Changes to a minibinder against Babesia bovis phosphomannomutase

The target was phosphomannomutase from Babesia bovis.

Target sequence: MVRQMLIFDMDGTLTDPVQVINNDVKDILRRCKRKNFEIAVVSGSKYEKIKGQLNDGFIDEFDYVFSENGTQVYVKNVLVKSLDITEAIPETKLRKMVEFCLRYIADLDIPTKRGTFIEHRKSLINICPPGRNCSMVDRRRFVEYDSIHHVRQKLIQVLKSQFDSDDCPLSFVAGGQISIDVYPKAWSKSIALSHIGKCDVIHFFGDNTREGGNDFEIYNHPDVIGHTVTGYKDLVNQLEELLAKS

Starting binder sequence: EEEVRVNISKLGLDDDDDDDDEAIARYYPDDDDPDFITVDVYYNGKWEIVLYADIDDDYDDFFDIYDNLKIR

The structures and binding effects described here, however plausible, were computed and not measured.

1. The first candidate carried D57→E + I65→V. The binder's loop residue D57 had only grazed target R121, and its helix residue I65 had lain loosely against target P17, V18 and Q19. Predicted affinity rose, and the candidate became the working design. E57 hydrogen-bonded to target S45, while V65 packed against target V18. The longer acid's reach or the smaller valine's fit may have helped, but neither was tested alone.

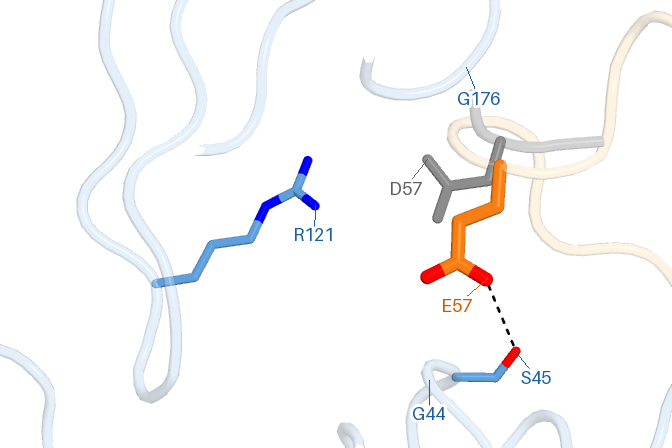
D57→E beside target G44, S45, R121 and G176, with the old side chain in gray, the new one in orange and target residues in blue. In every panel, a dashed line is a polar contact in that particular model; the discussion ignores those that don't recur across predictions.

2. In L51→W + D60→W, tryptophans replaced a strand 4 leucine resting on target V18 and Q19 and a helix aspartate hydrogen-bonded to target Q177. The result was a large predicted loss, and both changes were dropped. The binder could no longer be placed reliably on the target, perhaps because one or both bulky rings lacked room.

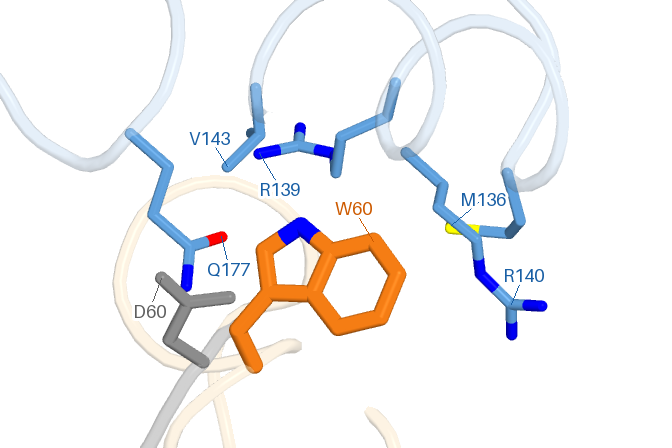
D60→W with target M136, R139, R140, V143 and Q177.

3. Next came Y27→A + D33→H + I49→K. Neither Y27 in strand 2 nor D33 in a loop had a steady target contact, and I49 in strand 4 only brushed target V20. This candidate was expected to be a stronger binder and became the working design. H33 hydrogen-bonded to target E48. Binder K49 lay against target V20 and hydrogen-bonded to the backbone of target G52, illustrating how lysine offers both a hydrocarbon stem and a polar tip. These contacts may have contributed, although no single change could be credited.

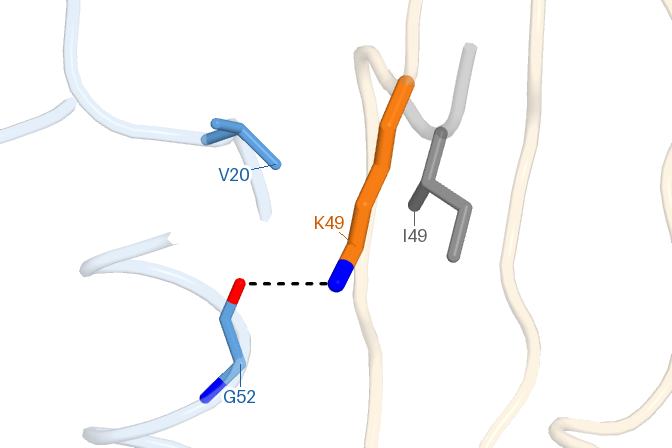
I49→K with target V20 and G52.

4. K49→M + Y52→L + D58→W altered that lysine and two other interface residues. Binder Y52, in strand 4, had formed a backbone hydrogen bond with target V18 and rested on target K49 and G52. Helix residue D58 had packed against target V18 and formed a salt bridge with target K49, though it also sat near the like charge of target D11. Predicted affinity fell sharply, and the working design stood. No dependable binding mode emerged; losing the aromatic ring, the salt bridge or both was a plausible cause.

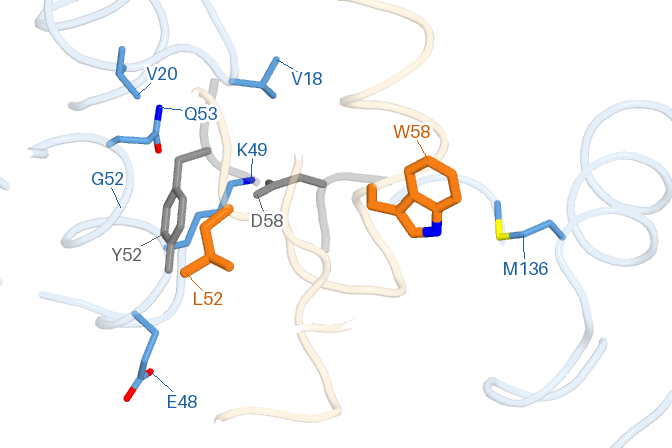
Y52→L + D58→W with target V18, V20, E48, K49, G52, Q53 and M136.

5. E22→T + I24→L changed two strand 2 residues that had no lasting contact with the target. Predicted affinity was essentially unchanged, and the pair was not kept. The new side chains also stayed off the interface. Contacts appeared elsewhere, including a salt bridge from binder D56 to target R121, but brought no evident benefit.

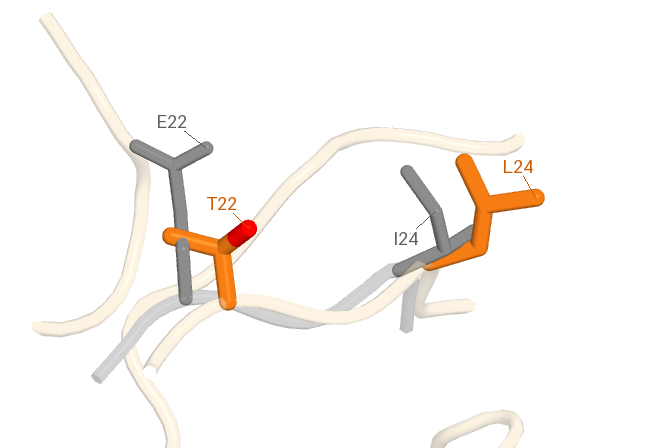
E22→T + I24→L, with no target residue near enough to draw.

6. Y52→W + F62→I enlarged the ring lying on target K49 and G52 and replaced a helix phenylalanine that skimmed target V18. The candidate was expected to be a much weaker binder and was set aside. Its position on the target was uncertain. Glycine lets a neighboring ring approach the backbone closely, and tryptophan may have fitted that surface poorly, though the loss of F62 could also have disturbed the binder's own packing.

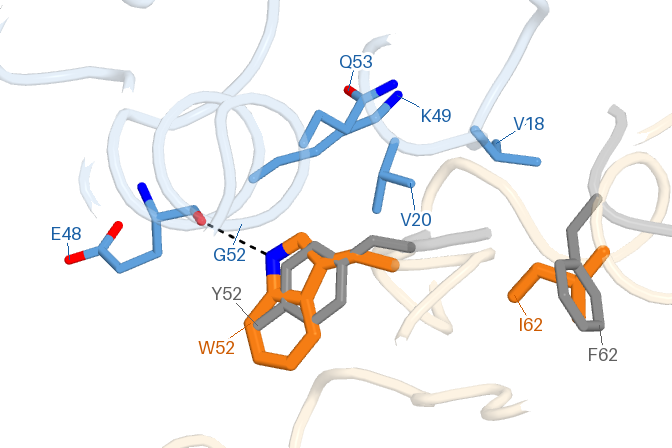
Y52→W + F62→I with target V18, V20, E48, K49, G52 and Q53.

7. The next candidate combined V50→I + Y59→L + D60→S. V50, in strand 4, had shared a backbone hydrogen bond with target V20. In the helix, Y59 had leaned on target M136 and R139, and D60 on target Q177. A large predicted loss ruled the set out, and the model offered no trustworthy complex. Since isoleucine can make the same backbone bond as valine, the smaller helix side chains seemed the likelier cause.

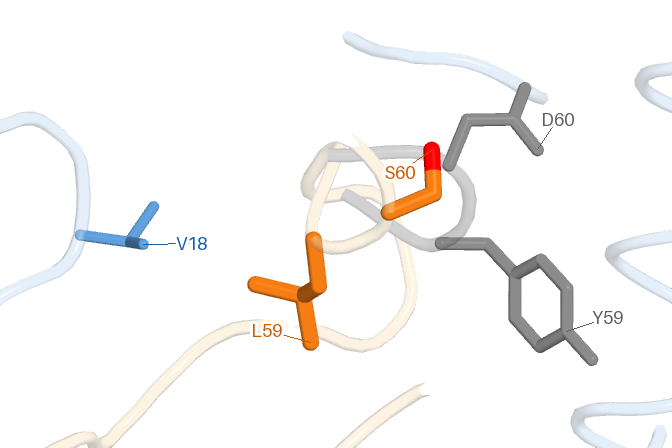
Y59→L + D60→S with target V18, the earlier binder superimposed on the new pose.

8. P29→Y + H33→D + F36→L involved a strand 2 proline with no steady contact and two residues that met target E48: H33 through a hydrogen bond, and F36, in strand 3, through packing. Predicted affinity fell steeply, so none was retained. No reliable contacts could be read. Removing the aromatic ring while placing an acid near target E48 may have undermined this edge of the interface.

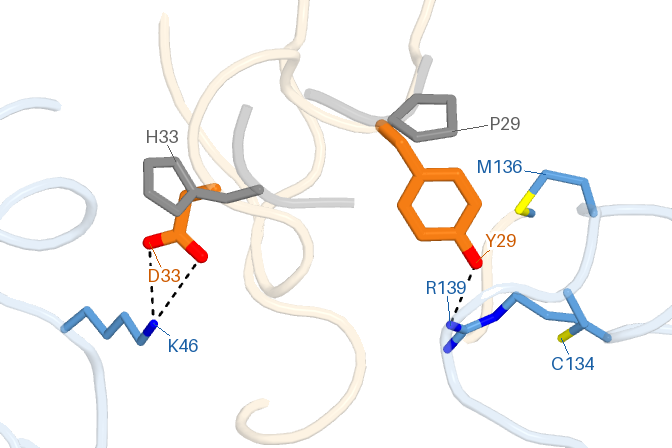
P29→Y + H33→D with target K46, C134, M136 and R139, the earlier binder superimposed on the new pose.

9. L51→T + Y59→F shortened the side chain on target V18 and Q19 and removed the hydroxyl from the ring on target M136 and R139. The predicted loss was large, and the working design stayed as it was. The binder had no well-defined placement. Small, polar threonine may have covered target V18 poorly, or the tyrosine hydroxyl may have mattered; the pair did not separate these possibilities.

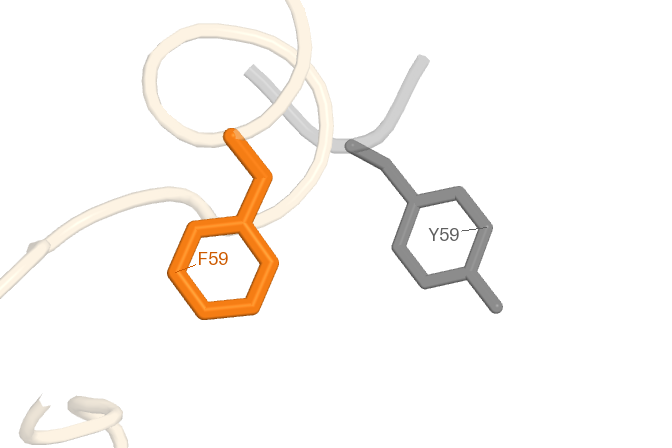
Y59→F, with the earlier binder superimposed on the new pose and no target residue near enough to draw.

10. E1→M + T38→K changed the binder's first residue and a strand 3 position, neither in steady contact with the target. A predicted gain made this the working design. The new residues made no steady contact either, so the interface did not explain the result. Both changes reduced the very acidic binder's net negative charge, which might have helped indirectly.

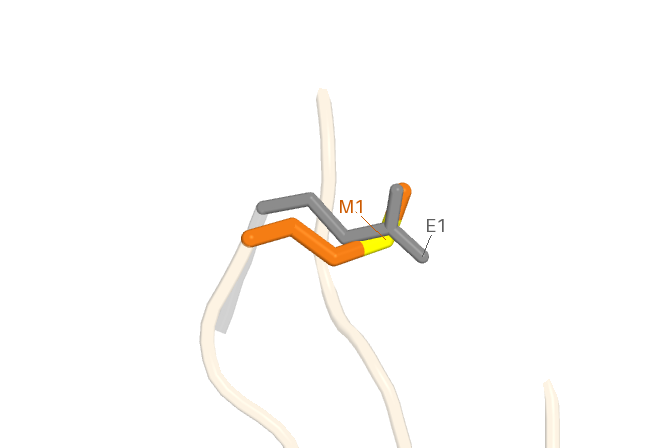
E1→M, with no target residue within drawing range.

11. In D14→K + P29→Y + L51→M, the loop aspartate and strand 2 proline had no regular target partner, whereas L51 packed against target V18 and Q19. Predicted affinity rose slightly, and all three changes were carried forward. K14 and Y29 stayed off the interface, M51 touched target V18, Q19 and V20 only lightly, and binder V65 gained packing against target Q19. Flexible methionine may have let the helix settle. The tolerance of Y29 also suggested that it alone had not caused the predicted loss in candidate 8.

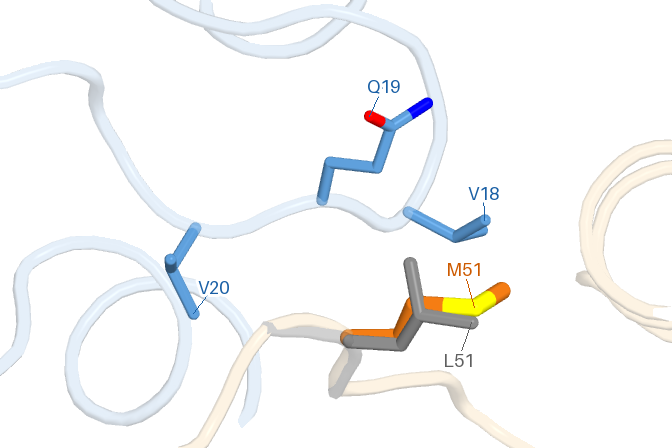
L51→M with target V18, Q19 and V20.

12. D21→N + M51→L + D61→I neutralized a loop acid with no steady contact, restored leucine beside target V18 and Q19, and replaced a helix acid that grazed target P17 and V18. The candidate was expected to be a weaker binder and was not adopted. L51 regained its packing, and I61 rested on target P17. Among other shifts, however, binder H33 lost its hydrogen bond to target E48 and binder E57 its salt bridge to target R121. The added packing may have come at the expense of polar contacts.

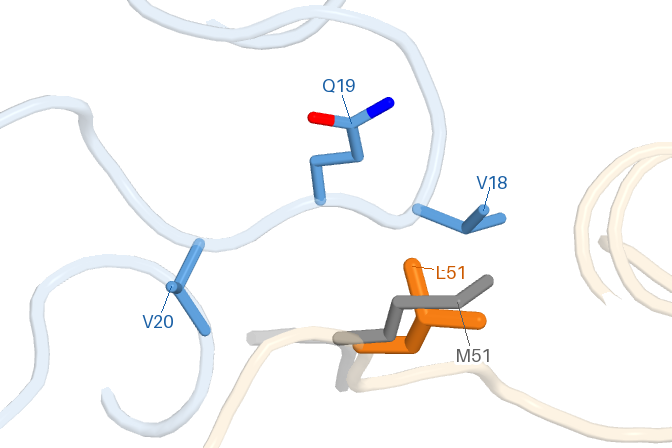
M51→L with target V18, Q19 and V20.

13. H33→Y + D56→Y + D61→L replaced the histidine bonded to target E48, a loop aspartate bridging target R132 and R139, and the acid near target P17 and V18. Predicted affinity fell, and the changes were discarded. Y33 and Y56 lay against target E48 and R132, respectively, without the former hydrogen bond or salt bridges. L61 packed against target P17 and V18, while binder D60 lost its hydrogen bond to target Q177. A neutral ring was probably a poor substitute for an acid between two arginines, although a hydrophobic residue at 61 was also a suspect, as in candidate 12.

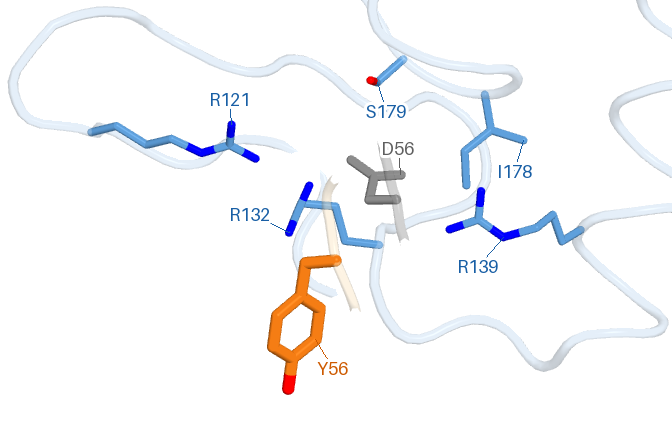
D56→Y with target R121, R132, R139, I178 and S179.

14. F36→Y + Y52→Q + A53→Y altered three strand residues. F36 had rested on target E48 and K49, Y52 on target K49 and G52, and A53 on target V18. The outcome was a large predicted loss, which left the working design in place. No convincing complex formed in the model. Glutamine lacked tyrosine's broad face, and a ring at 53 may have crowded target V18.

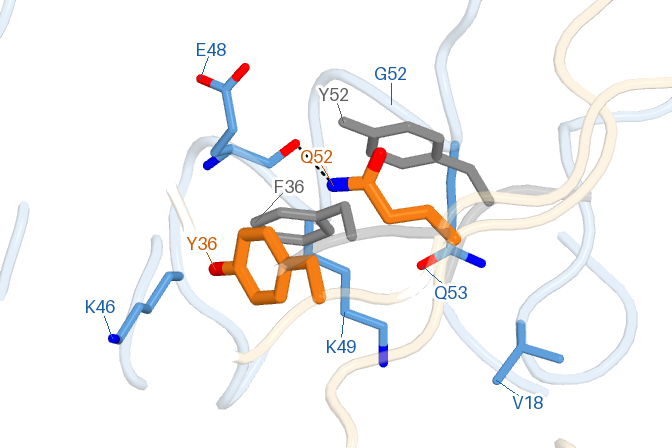
Y52→Q + F36→Y with target V18, K46, E48, K49, G52 and Q53.

15. F36→Q + Y52→R + D58→P exchanged the two rings and the acid that surrounded target K49. This candidate was expected to be a far weaker binder and was rejected. Its contacts could not be assigned with confidence. Chemistry suggested several causes: the rings and the salt bridge were gone, arginine could repel the target lysine, and proline could distort the binder's helix.

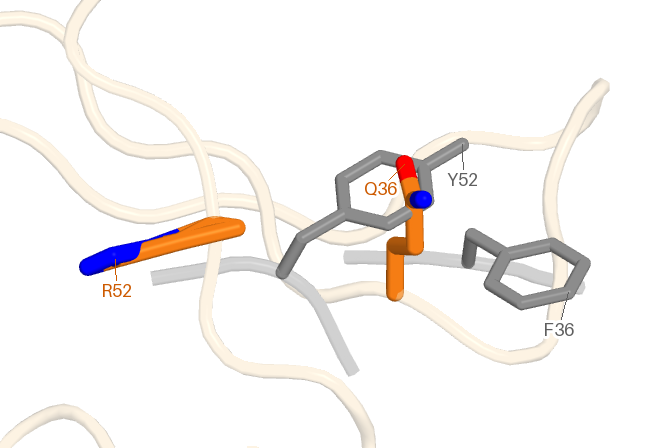
Y52→R + F36→Q, with the earlier binder superimposed on the new pose and no target residue near enough to draw.

16. H33→D + K49→M + E57→D replaced the side chains hydrogen-bonded to target E48 and G52 and shortened the acid paired with target R121. Predicted affinity held about level, and the working design was retained. D33 sat near the like charge of target E48, and M49 only brushed target V20, G52 and N55. D57 kept the salt bridge but no longer lay close to target D181, while binder D61 and F63 gained packing against target P17 and M136, respectively. Either those shifts compensated, or the two hydrogen bonds had been worth little.

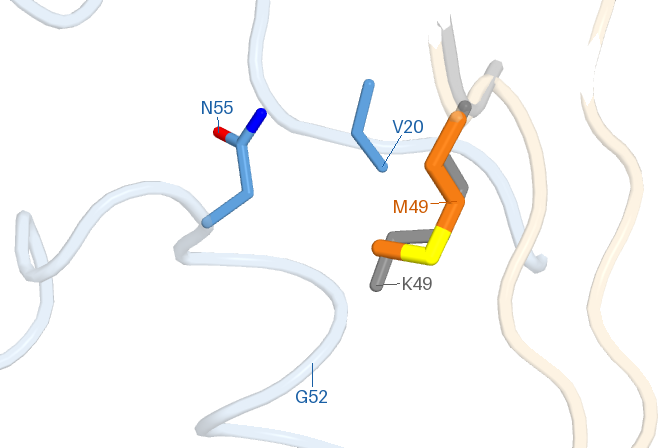
K49→M with target V20, G52 and N55.

17. K49→S + V50→F + Y59→W changed the lysine on target V20 and G52, the valine backbone-bonded to target V20, and the tyrosine on target M136, R139 and Q177. A predicted loss followed, and the set was not kept. S49 made only glancing contacts, while F50 preserved the backbone bond and reached target Q19. W59 stayed on target M136 and R139 but left Q177. Elsewhere, binder D58 stopped packing against target K49, as did binder V65 against target V18. These losses apparently outweighed new contacts such as a salt bridge from binder D60 to target R140.

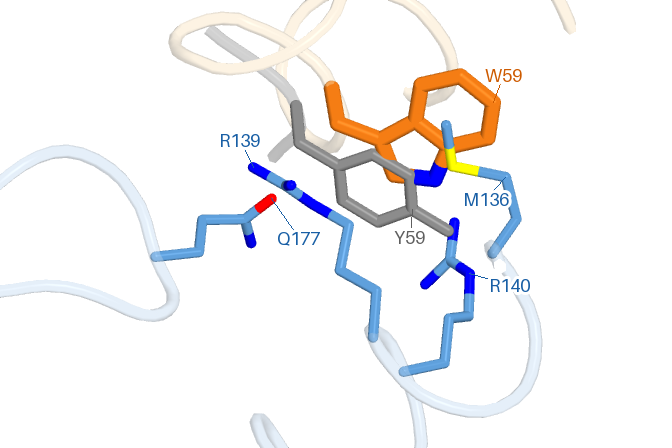
Y59→W with target M136, R139, R140 and Q177.

The best design overall was candidate 11, which included the changes from candidates 1, 3 and 10. Its interface was modelled with confidence, and it was expected to be a much stronger binder than the starting design.

Final binder sequence: MEEVRVNISKLGLKDDDDDDDEAIARAYYDDDHPDFIKVDVYYNGKWEKVMYADIDEDYDDFFDVYDNLKIR

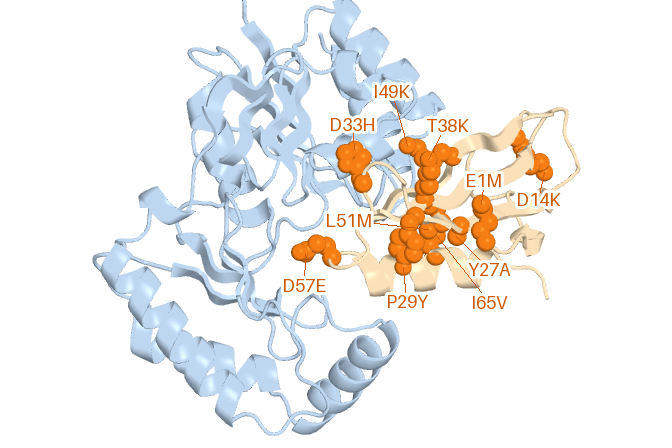
The final complex, with the target in pale blue, the binder in pale orange and side chains that differ from the start as orange spheres.

The predictions favored a binder whose strand 4 paired, through the backbones of V50 and Y52, with target V20 and V18, supported by modest nonpolar side chains at A53, V65 and, more loosely, M51. Around target K49 they favored two aromatic rings, F36 and Y52, and an acid, D58. Toward target R121, R132 and R139 they favored aspartate at binder position 56 and either acid at 57, with binder Y59 lying on target M136 and R139 and binder D60 hydrogen-bonded to target Q177. The hydrogen bonds from binder H33 and K49 appeared more replaceable.

The predictions argued most strongly against replacing binder F36, Y52, D58 or D60, since every candidate that did so showed a large predicted loss. Predicted losses also accompanied every substitution of Y59, tryptophan or threonine at 51, tyrosine at 53 or 56, and hydrophobic residues at 61. Because the changes always came in groups, these preferences remained inferences about individual positions.